Q: The binder covers a patch on a RING-type domain-containing protein from flowering plants (Mesangiospermae), made mostly of loops beside a short helix. Here are the sequences.

Target: MLLSVFLALFLPCAGKGLSAAELSKLPEVAAKELPMGNECAVCLDDIEPEQIARRIPVCNHGFHIECADRWLAKHPFCPVCRGKIDRERLVVDPDGGDGEDSPV

Starting binder: PIELEEIVRLARRGGRRRRYIYYALKRLLKKDKKKALRLIRRLMRMADFKNPEEKIAVADSMFDDEDMLDEFIIKFVRRLVEKFAQ

In silico complex, binder last:
Amino acid sequence: MLLSVFLALFLPCAGKGLSAAELSKLPEVAAKELPMGNECAVCLDDIEPEQIARRIPVCNHGFHIECADRWLAKHPFCPVCRGKIDRERLVVDPDGGDGEDSPV
Amino acid sequence: PIELEEIVRLARRGGRRRRYIYYALKRLLKKDKKKALRLIRRLMRMADFKNPEEKIAVADSMFDDEDMLDEFIIKFVRRLVEKFAQ
């Protein structure tokens, strides 16, 4: 009993955030296309409408690429709504991931 | 509340007061997180920040990430002074 609680308190937090590979799979869209608006709540600055932003798939909140990735590398959830990122649904391309994306 | 009126007064005096506002907010965050976030929310509304609830949610999420929270507060104080020192 006590040993289990102690181990849980001192276990390393390895794997809490998204890896670089997982971050690269997150949607990137022009900020003007963000459904929730083009202001980055992490750094409190606007995202220029033509600037490419990171969109969180679970909730559609958007952030500067650098702001989102820095947060998500340590915390695998949206900082606004705390919706968890489903790592199993991070798929770049079903046919092999060579970067070719067919919108079909 | 006295903290609100004092911070607004300092923000209206301009950029030289950003450090005092920053330390006041950091002290309050350490002492009483809920009160600090309520104060920041009211300041955001008074300064006409967009989507203040989303920004407060982000600050709340950052509480366990002291470096990111600190950067958030620095940016918030800069924006606050810009809005009030017009």

How do they meet?

A: The binder's fourth and fifth helices lie across the target's V42, L44, W71, P79 and V80, with charged residues around the rim. All structures and binding effects here come from computed models, not measurements. Swapped residues always belong to the binder, and the partners they touch belong to the target.

Q: The first trial is N51->M + A57->V + M68->I + R79->Y. N51 grazes E39, A57 rests on V80, M68 lies against R70 and W71, and R79 hydrogen-bonds to L44's backbone. Would the binder bind any differently?

A: Yes, far more weakly, by prediction. No reliable complex emerges. Branched side chains at 57 and 68 may fit badly, but the four swaps can't be separated.

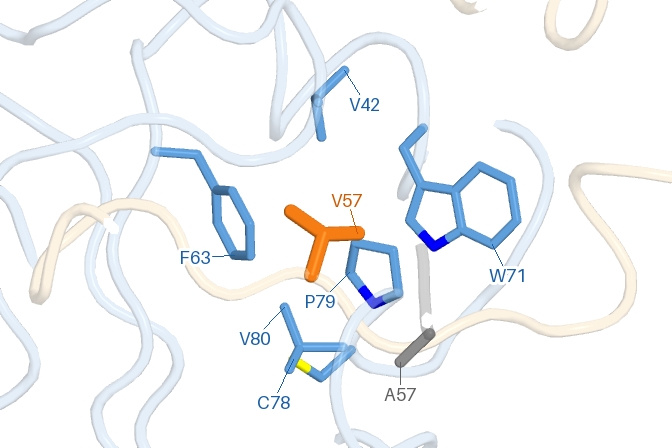
A57->V overlaid on the earlier pose near target P79 and V80, with the old side chain gray, the new one orange and target residues blue. Throughout, dashed lines are the polar contacts of just the one model drawn; the discussion ignores those that don't recur across predictions.

Q: Next is E54->G + M68->H + F76->I. E54 hydrogen-bonds to the target's H61 and touches V80, M68 meets R70 and W71, and F76 brushes L44. Might this variant bind more poorly?

A: Yes, much poorer binding is expected, and its placement is uncertain. Glycine can loosen a helix, and histidine may be too polar to replace methionine against W71.

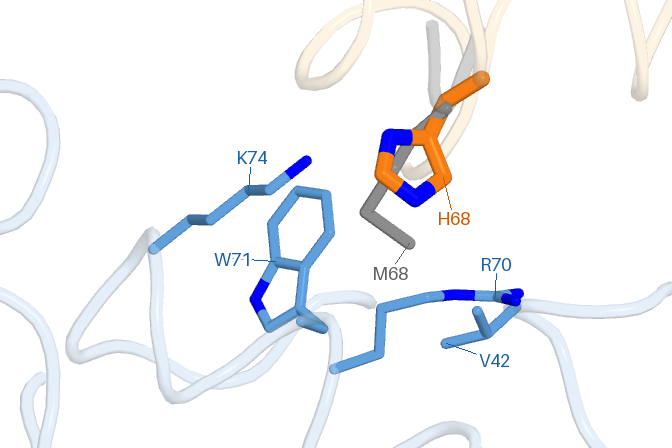
M68->H beside target V42, R70, W71 and K74.

Q: Consider K50->I + V58->L + D65->E + K75->H. K50 skims E39 and D46, and V58 nestles among A41, V42, P79 and V80. D65 pairs with K74 and hydrogen-bonds to H75, while K75 pairs with D45. Would this strengthen the grip?

A: No, the predicted grip weakens sharply, with no dependable binding position. Two positive charges disappear beside acidic loops, and leucine may crowd valine's niche.

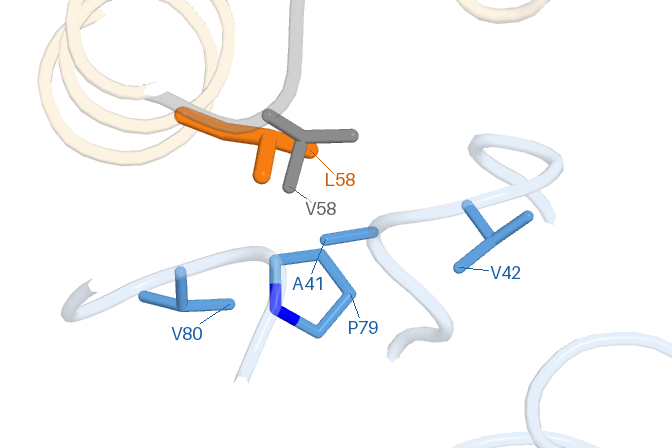
V58->L among target A41, V42, P79 and V80.

Q: In V58->I + M62->I + E71->Q, V58 fills that niche, M62 leans on V42 and W71, and E71 forms a salt bridge with R70. Does this favour binding or disfavour it?

A: It strongly disfavours it in the model, which finds no convincing complex. The isoleucines preserve hydrophobic character, so shape may be the trouble, or else the lost charge opposite R70.

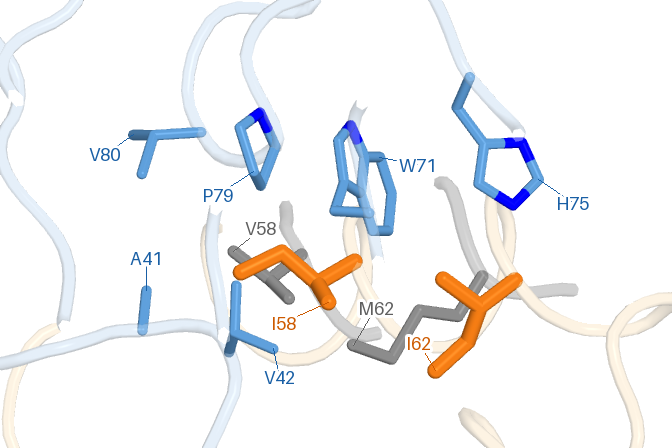
V58->I + M62->I near target V42, W71, P79 and V80.

Q: Take E54->S + S61->G + E71->I + R79->F. E54 contacts H61 and V80, E71 pairs with R70, and R79 bonds to L44's backbone. S61 sits against W71 and P79, hydrogen-bonding to P79's backbone and to R82. Would you keep this variant or drop it?

A: Drop it; predicted binding suffers badly. S54, G61 and I71 only graze the target, and the binder's D65 loses its bond to H75. F79 lies against L44 and D45, and the binder's A57 trades V80 for a backbone bond to R82. Those gains probably can't repay so many lost polar contacts.

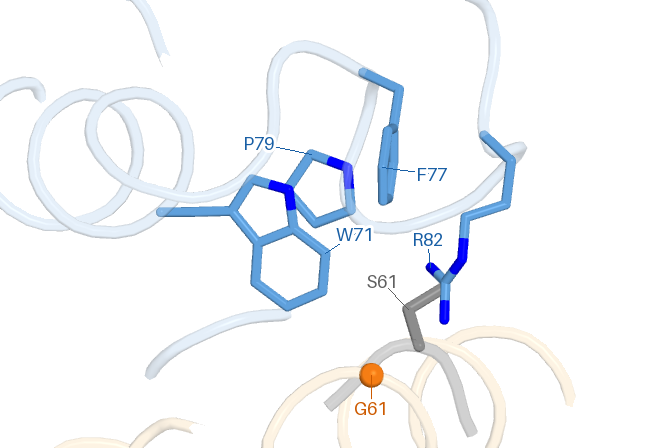
S61->G beside target W71, F77, P79 and R82.

Q: With K50->N + M68->W + F76->Y, K50 lightly touches E39 and D46, M68 rests on R70 and W71, and F76 grazes L44. Does the target get a stronger partner?

A: No, a much weaker one is predicted, without a trustworthy pose. Tryptophan may be too bulky at 68, and asparagine removes a charge facing two acids.

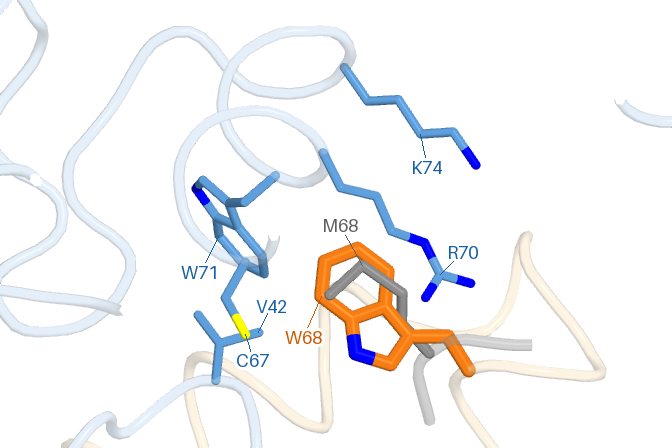
M68->W near target R70, W71 and K74.

Q: Now Y22->F + K50->R + R79->K. Y22 has no lasting target contact, K50 skims E39 and D46, and R79 bonds to L44's backbone. Would binding differ from the best design so far?

A: Yes, it is predicted to be stronger, so all three swaps carry forward. R50 lies against E39 and forms salt bridges with both E39 and D46. K79 keeps the backbone bond, rests on L44 and pairs with D45, while F22 stays out of contact. Better pairing with the acidic loops is the likely reason, though no swap is isolated.

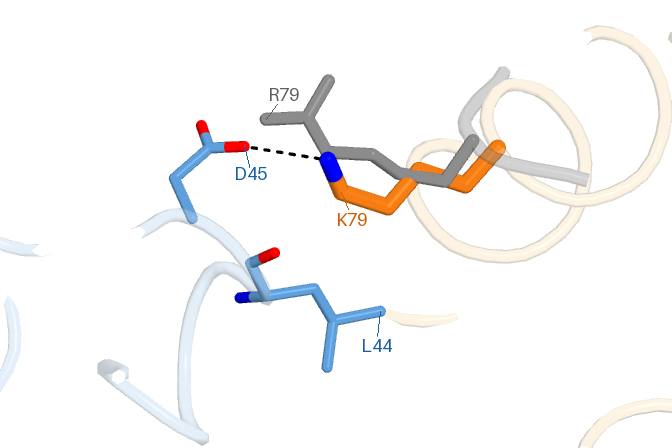
R79->K beside target L44 and D45.

Q: On that new base comes K55->S + V58->H + E71->P + F72->Y. K55 pairs with E39 and touches L44, V58 meets A41, P79 and V80, E71 pairs with R70, and F72 covers L44. Might binding be poorer?

A: Yes, far poorer binding is expected, and the model can't place the binder reliably. Two salt bridges lose their binder halves, histidine enters a nonpolar niche, and proline may distort the fifth helix.

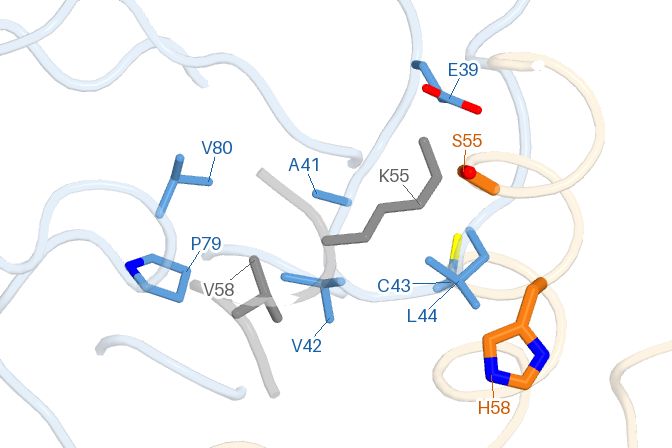
V58->H + K55->S overlaid on the earlier pose near target E39, A41, L44 and V80.

Q: What about R50->Y + K55->A + V58->I + K79->D? R50 pairs with E39 and D46, K55 with E39, and K79 with D45, while V58 sits by A41, P79 and V80. Would this tighten the hold?

A: No, the computed hold is far weaker, with no credible arrangement. Three positive charges vanish from the acidic edge, and D79 would probably repel D45.

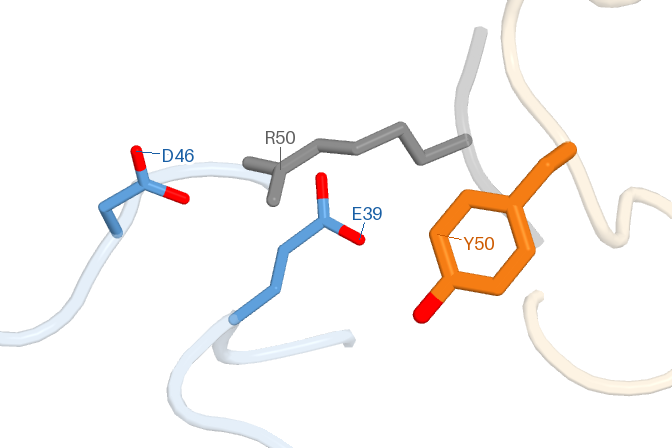
R50->Y overlaid on the earlier pose beside target E39 and D46.

Q: In R50->E + D67->E + F72->E + F76->D, R50 bridges E39 and D46, D67 has no regular partner, F72 covers L44, and F76 brushes it. Is binding favoured or disfavoured?

A: Heavily disfavoured, the prediction says, and no clear pose forms. Three added acids face an already acidic region, and L44 would lose its hydrophobic cover.

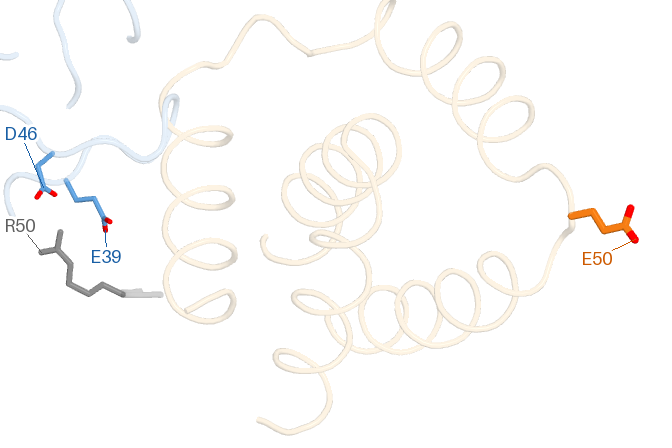
R50->E overlaid on the earlier pose beside target E39 and D46.

Q: Next, K55->H + S61->Y + E71->Y. K55 contacts E39 and L44, S61 touches W71 and bonds to P79 and R82, and E71 pairs with R70. Keep it or drop it?

A: Drop it; modelled binding falls steeply. H55 lies against A41 and L44, Y61 against W71, F77 and R82, and Y71 against V42 and R70, but their salt bridges and hydrogen bonds are gone. The binder's N51 gains a bond to E39, yet its E54 comes near that same acid, and its A57 and V58 lose packing. The rings seem to unsettle a close fit.

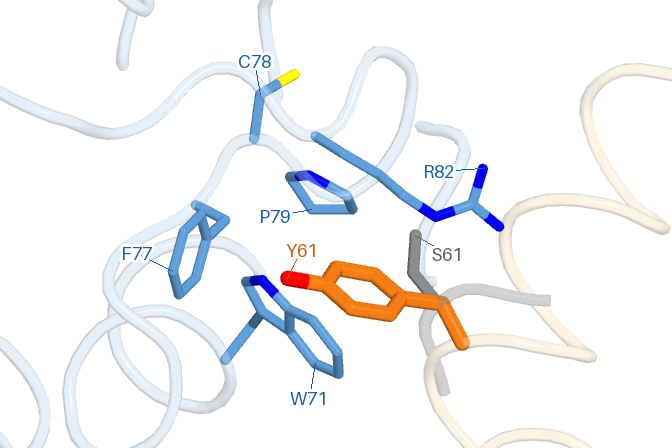
S61->Y beside target W71, F77, P79 and R82.

Q: Take D65->F + K75->R + F76->L. D65 holds K74 and H75, K75 now rests on C43, and F76 grazes L44. Does that make a stronger partner than the best design so far?

A: No, a far weaker one is expected, and where it sits is unclear. Phenylalanine can't supply aspartate's salt bridge or hydrogen bond, making 65 a plausible culprit.

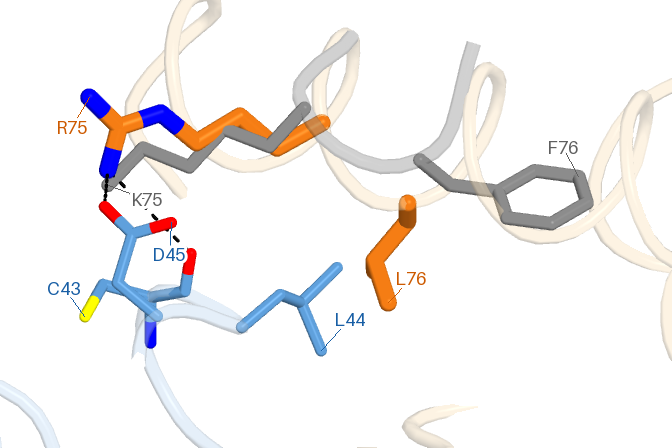
K75->R + F76->L near target C43, L44 and D45.

Q: Then K31->R + R50->K + D60->E + K75->R. K31 and D60 have no persistent target contacts, R50 pairs with E39 and D46, and K75 touches C43. Would binding change?

A: Yes, it is predicted to weaken. R75 keeps C43 and adds a salt bridge to D45, E60 brushes R82, and R31 makes no contact. K50, however, only grazes E39. Losing both its salt bridges probably outweighs the gain, suggesting that arginine's reach matters at 50.

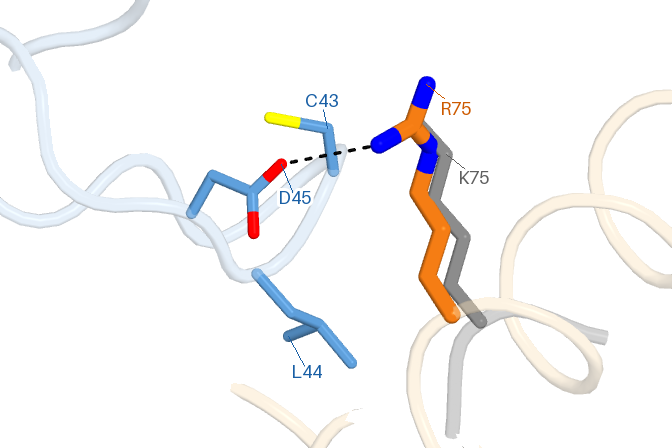
K75->R beside target C43, L44 and D45.

Q: In A57->W + V58->W + M62->W + E71->Y, A57 touches V80, V58 meets A41, P79 and V80, M62 lies on V42 and W71, and E71 pairs with R70. Might this bind more poorly?

A: Yes, much more poorly in the prediction, which yields no reliable complex. Three tryptophans probably overfill the centre, and tyrosine gives up the charge facing R70.

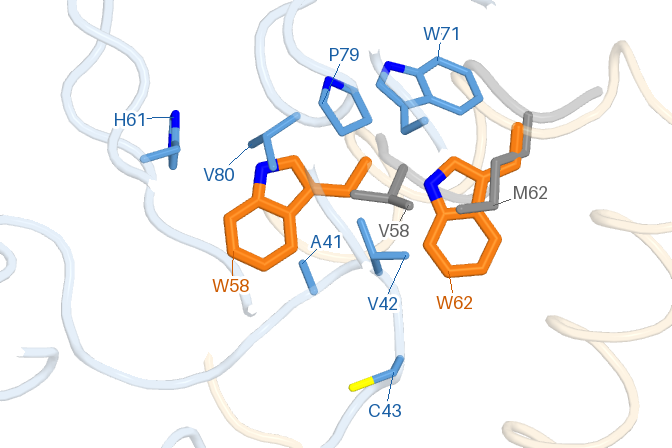
V58->W + M62->W overlaid on the earlier pose near target V42, W71, P79 and V80.

Q: Consider A57->L + V58->L + D65->S + E71->V. A57 and V58 share V80, with V58 also on A41 and P79. D65 holds K74 and H75, and E71 pairs with R70. Would the grip strengthen?

A: No, it is expected to weaken greatly, and the pose is again uncertain. The leucines may crowd V80, while both acids facing the target's helix are removed.

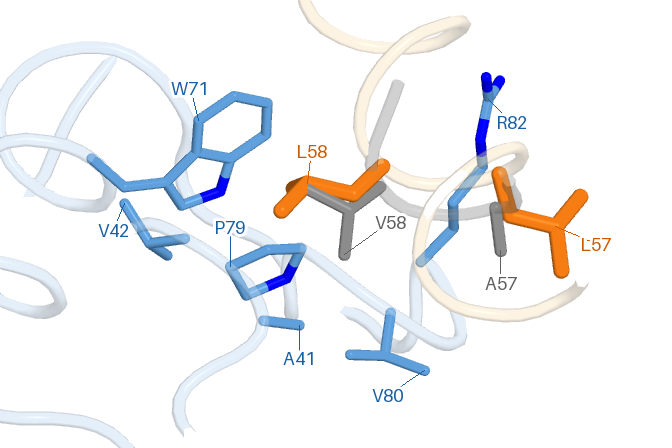
V58->L + A57->L near target A41, P79 and V80.

Q: Now I2->V + E54->N + M68->F + K75->R. I2 has no stable target contact, E54 contacts H61 and V80, M68 lies on R70 and W71, and K75 rests on C43. Does this favour binding or disfavour it?

A: It favours it, by prediction, and all four swaps are kept. F68 and R75 retain their predecessors' partners, and V2 stays out of contact. N54 keeps V80 but loses H61, while the binder's N51 gains a hydrogen bond to E39. Phenylalanine may fit W71 well, and asparagine removes a negative charge from an acidic neighbourhood, but the contacts don't settle the cause.

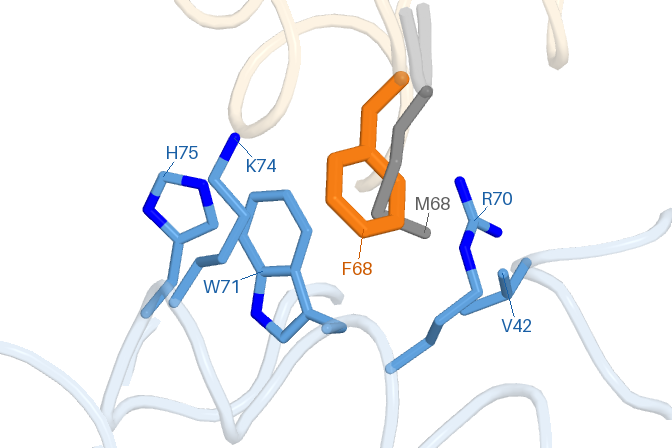
M68->F beside target V42, R70, W71 and K74.

Q: Which design is best overall?

A: That last one, which has a confidently modelled interface and is predicted to bind better than the start. It carries I2->V + Y22->F + K50->R + E54->N + M68->F + K75->R + R79->K.

Final binder: PVELEEIVRLARRGGRRRRYIFYALKRLLKKDKKKALRLIRRLMRMADFRNPENKIAVADSMFDDEDFLDEFIIRFVRKLVEKFAQ

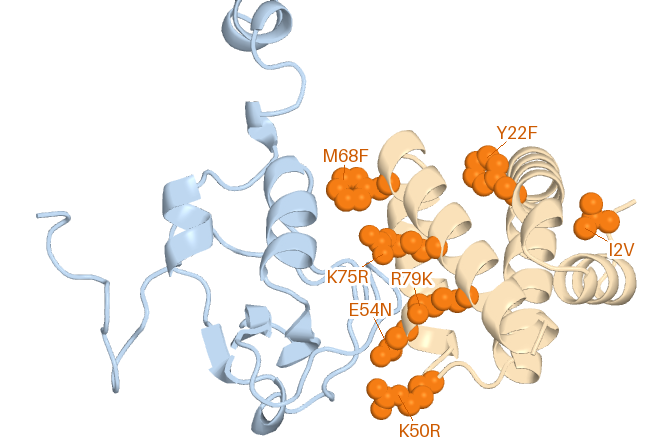
The whole final complex, with the target pale blue, the binder pale orange and side chains differing from the start as orange spheres.

Q: What does this target want from a binder?

A: Swaps always came in groups, so single positions are inferences. The predictions favour a snug hydrophobic centre: the binder's small A57 and V58 against the target's V80, M62 and F68 against W71, and F72 over L44. The binder's S61 adds a small hydroxyl that bonds to the target's P79 backbone and R82.

Around that centre, they favour complementary charges. The binder's R50, K55 and K79 meet the target's D46, E39 and D45, while its D60, D65 and E71 meet R82, K74 and R70. They argue against larger side chains at binder positions 57, 58 and 61, glycine or proline in the contacting helices, added acids facing the acidic loops, and trading the salt bridges at 55, 65 and 71 for uncharged side chains.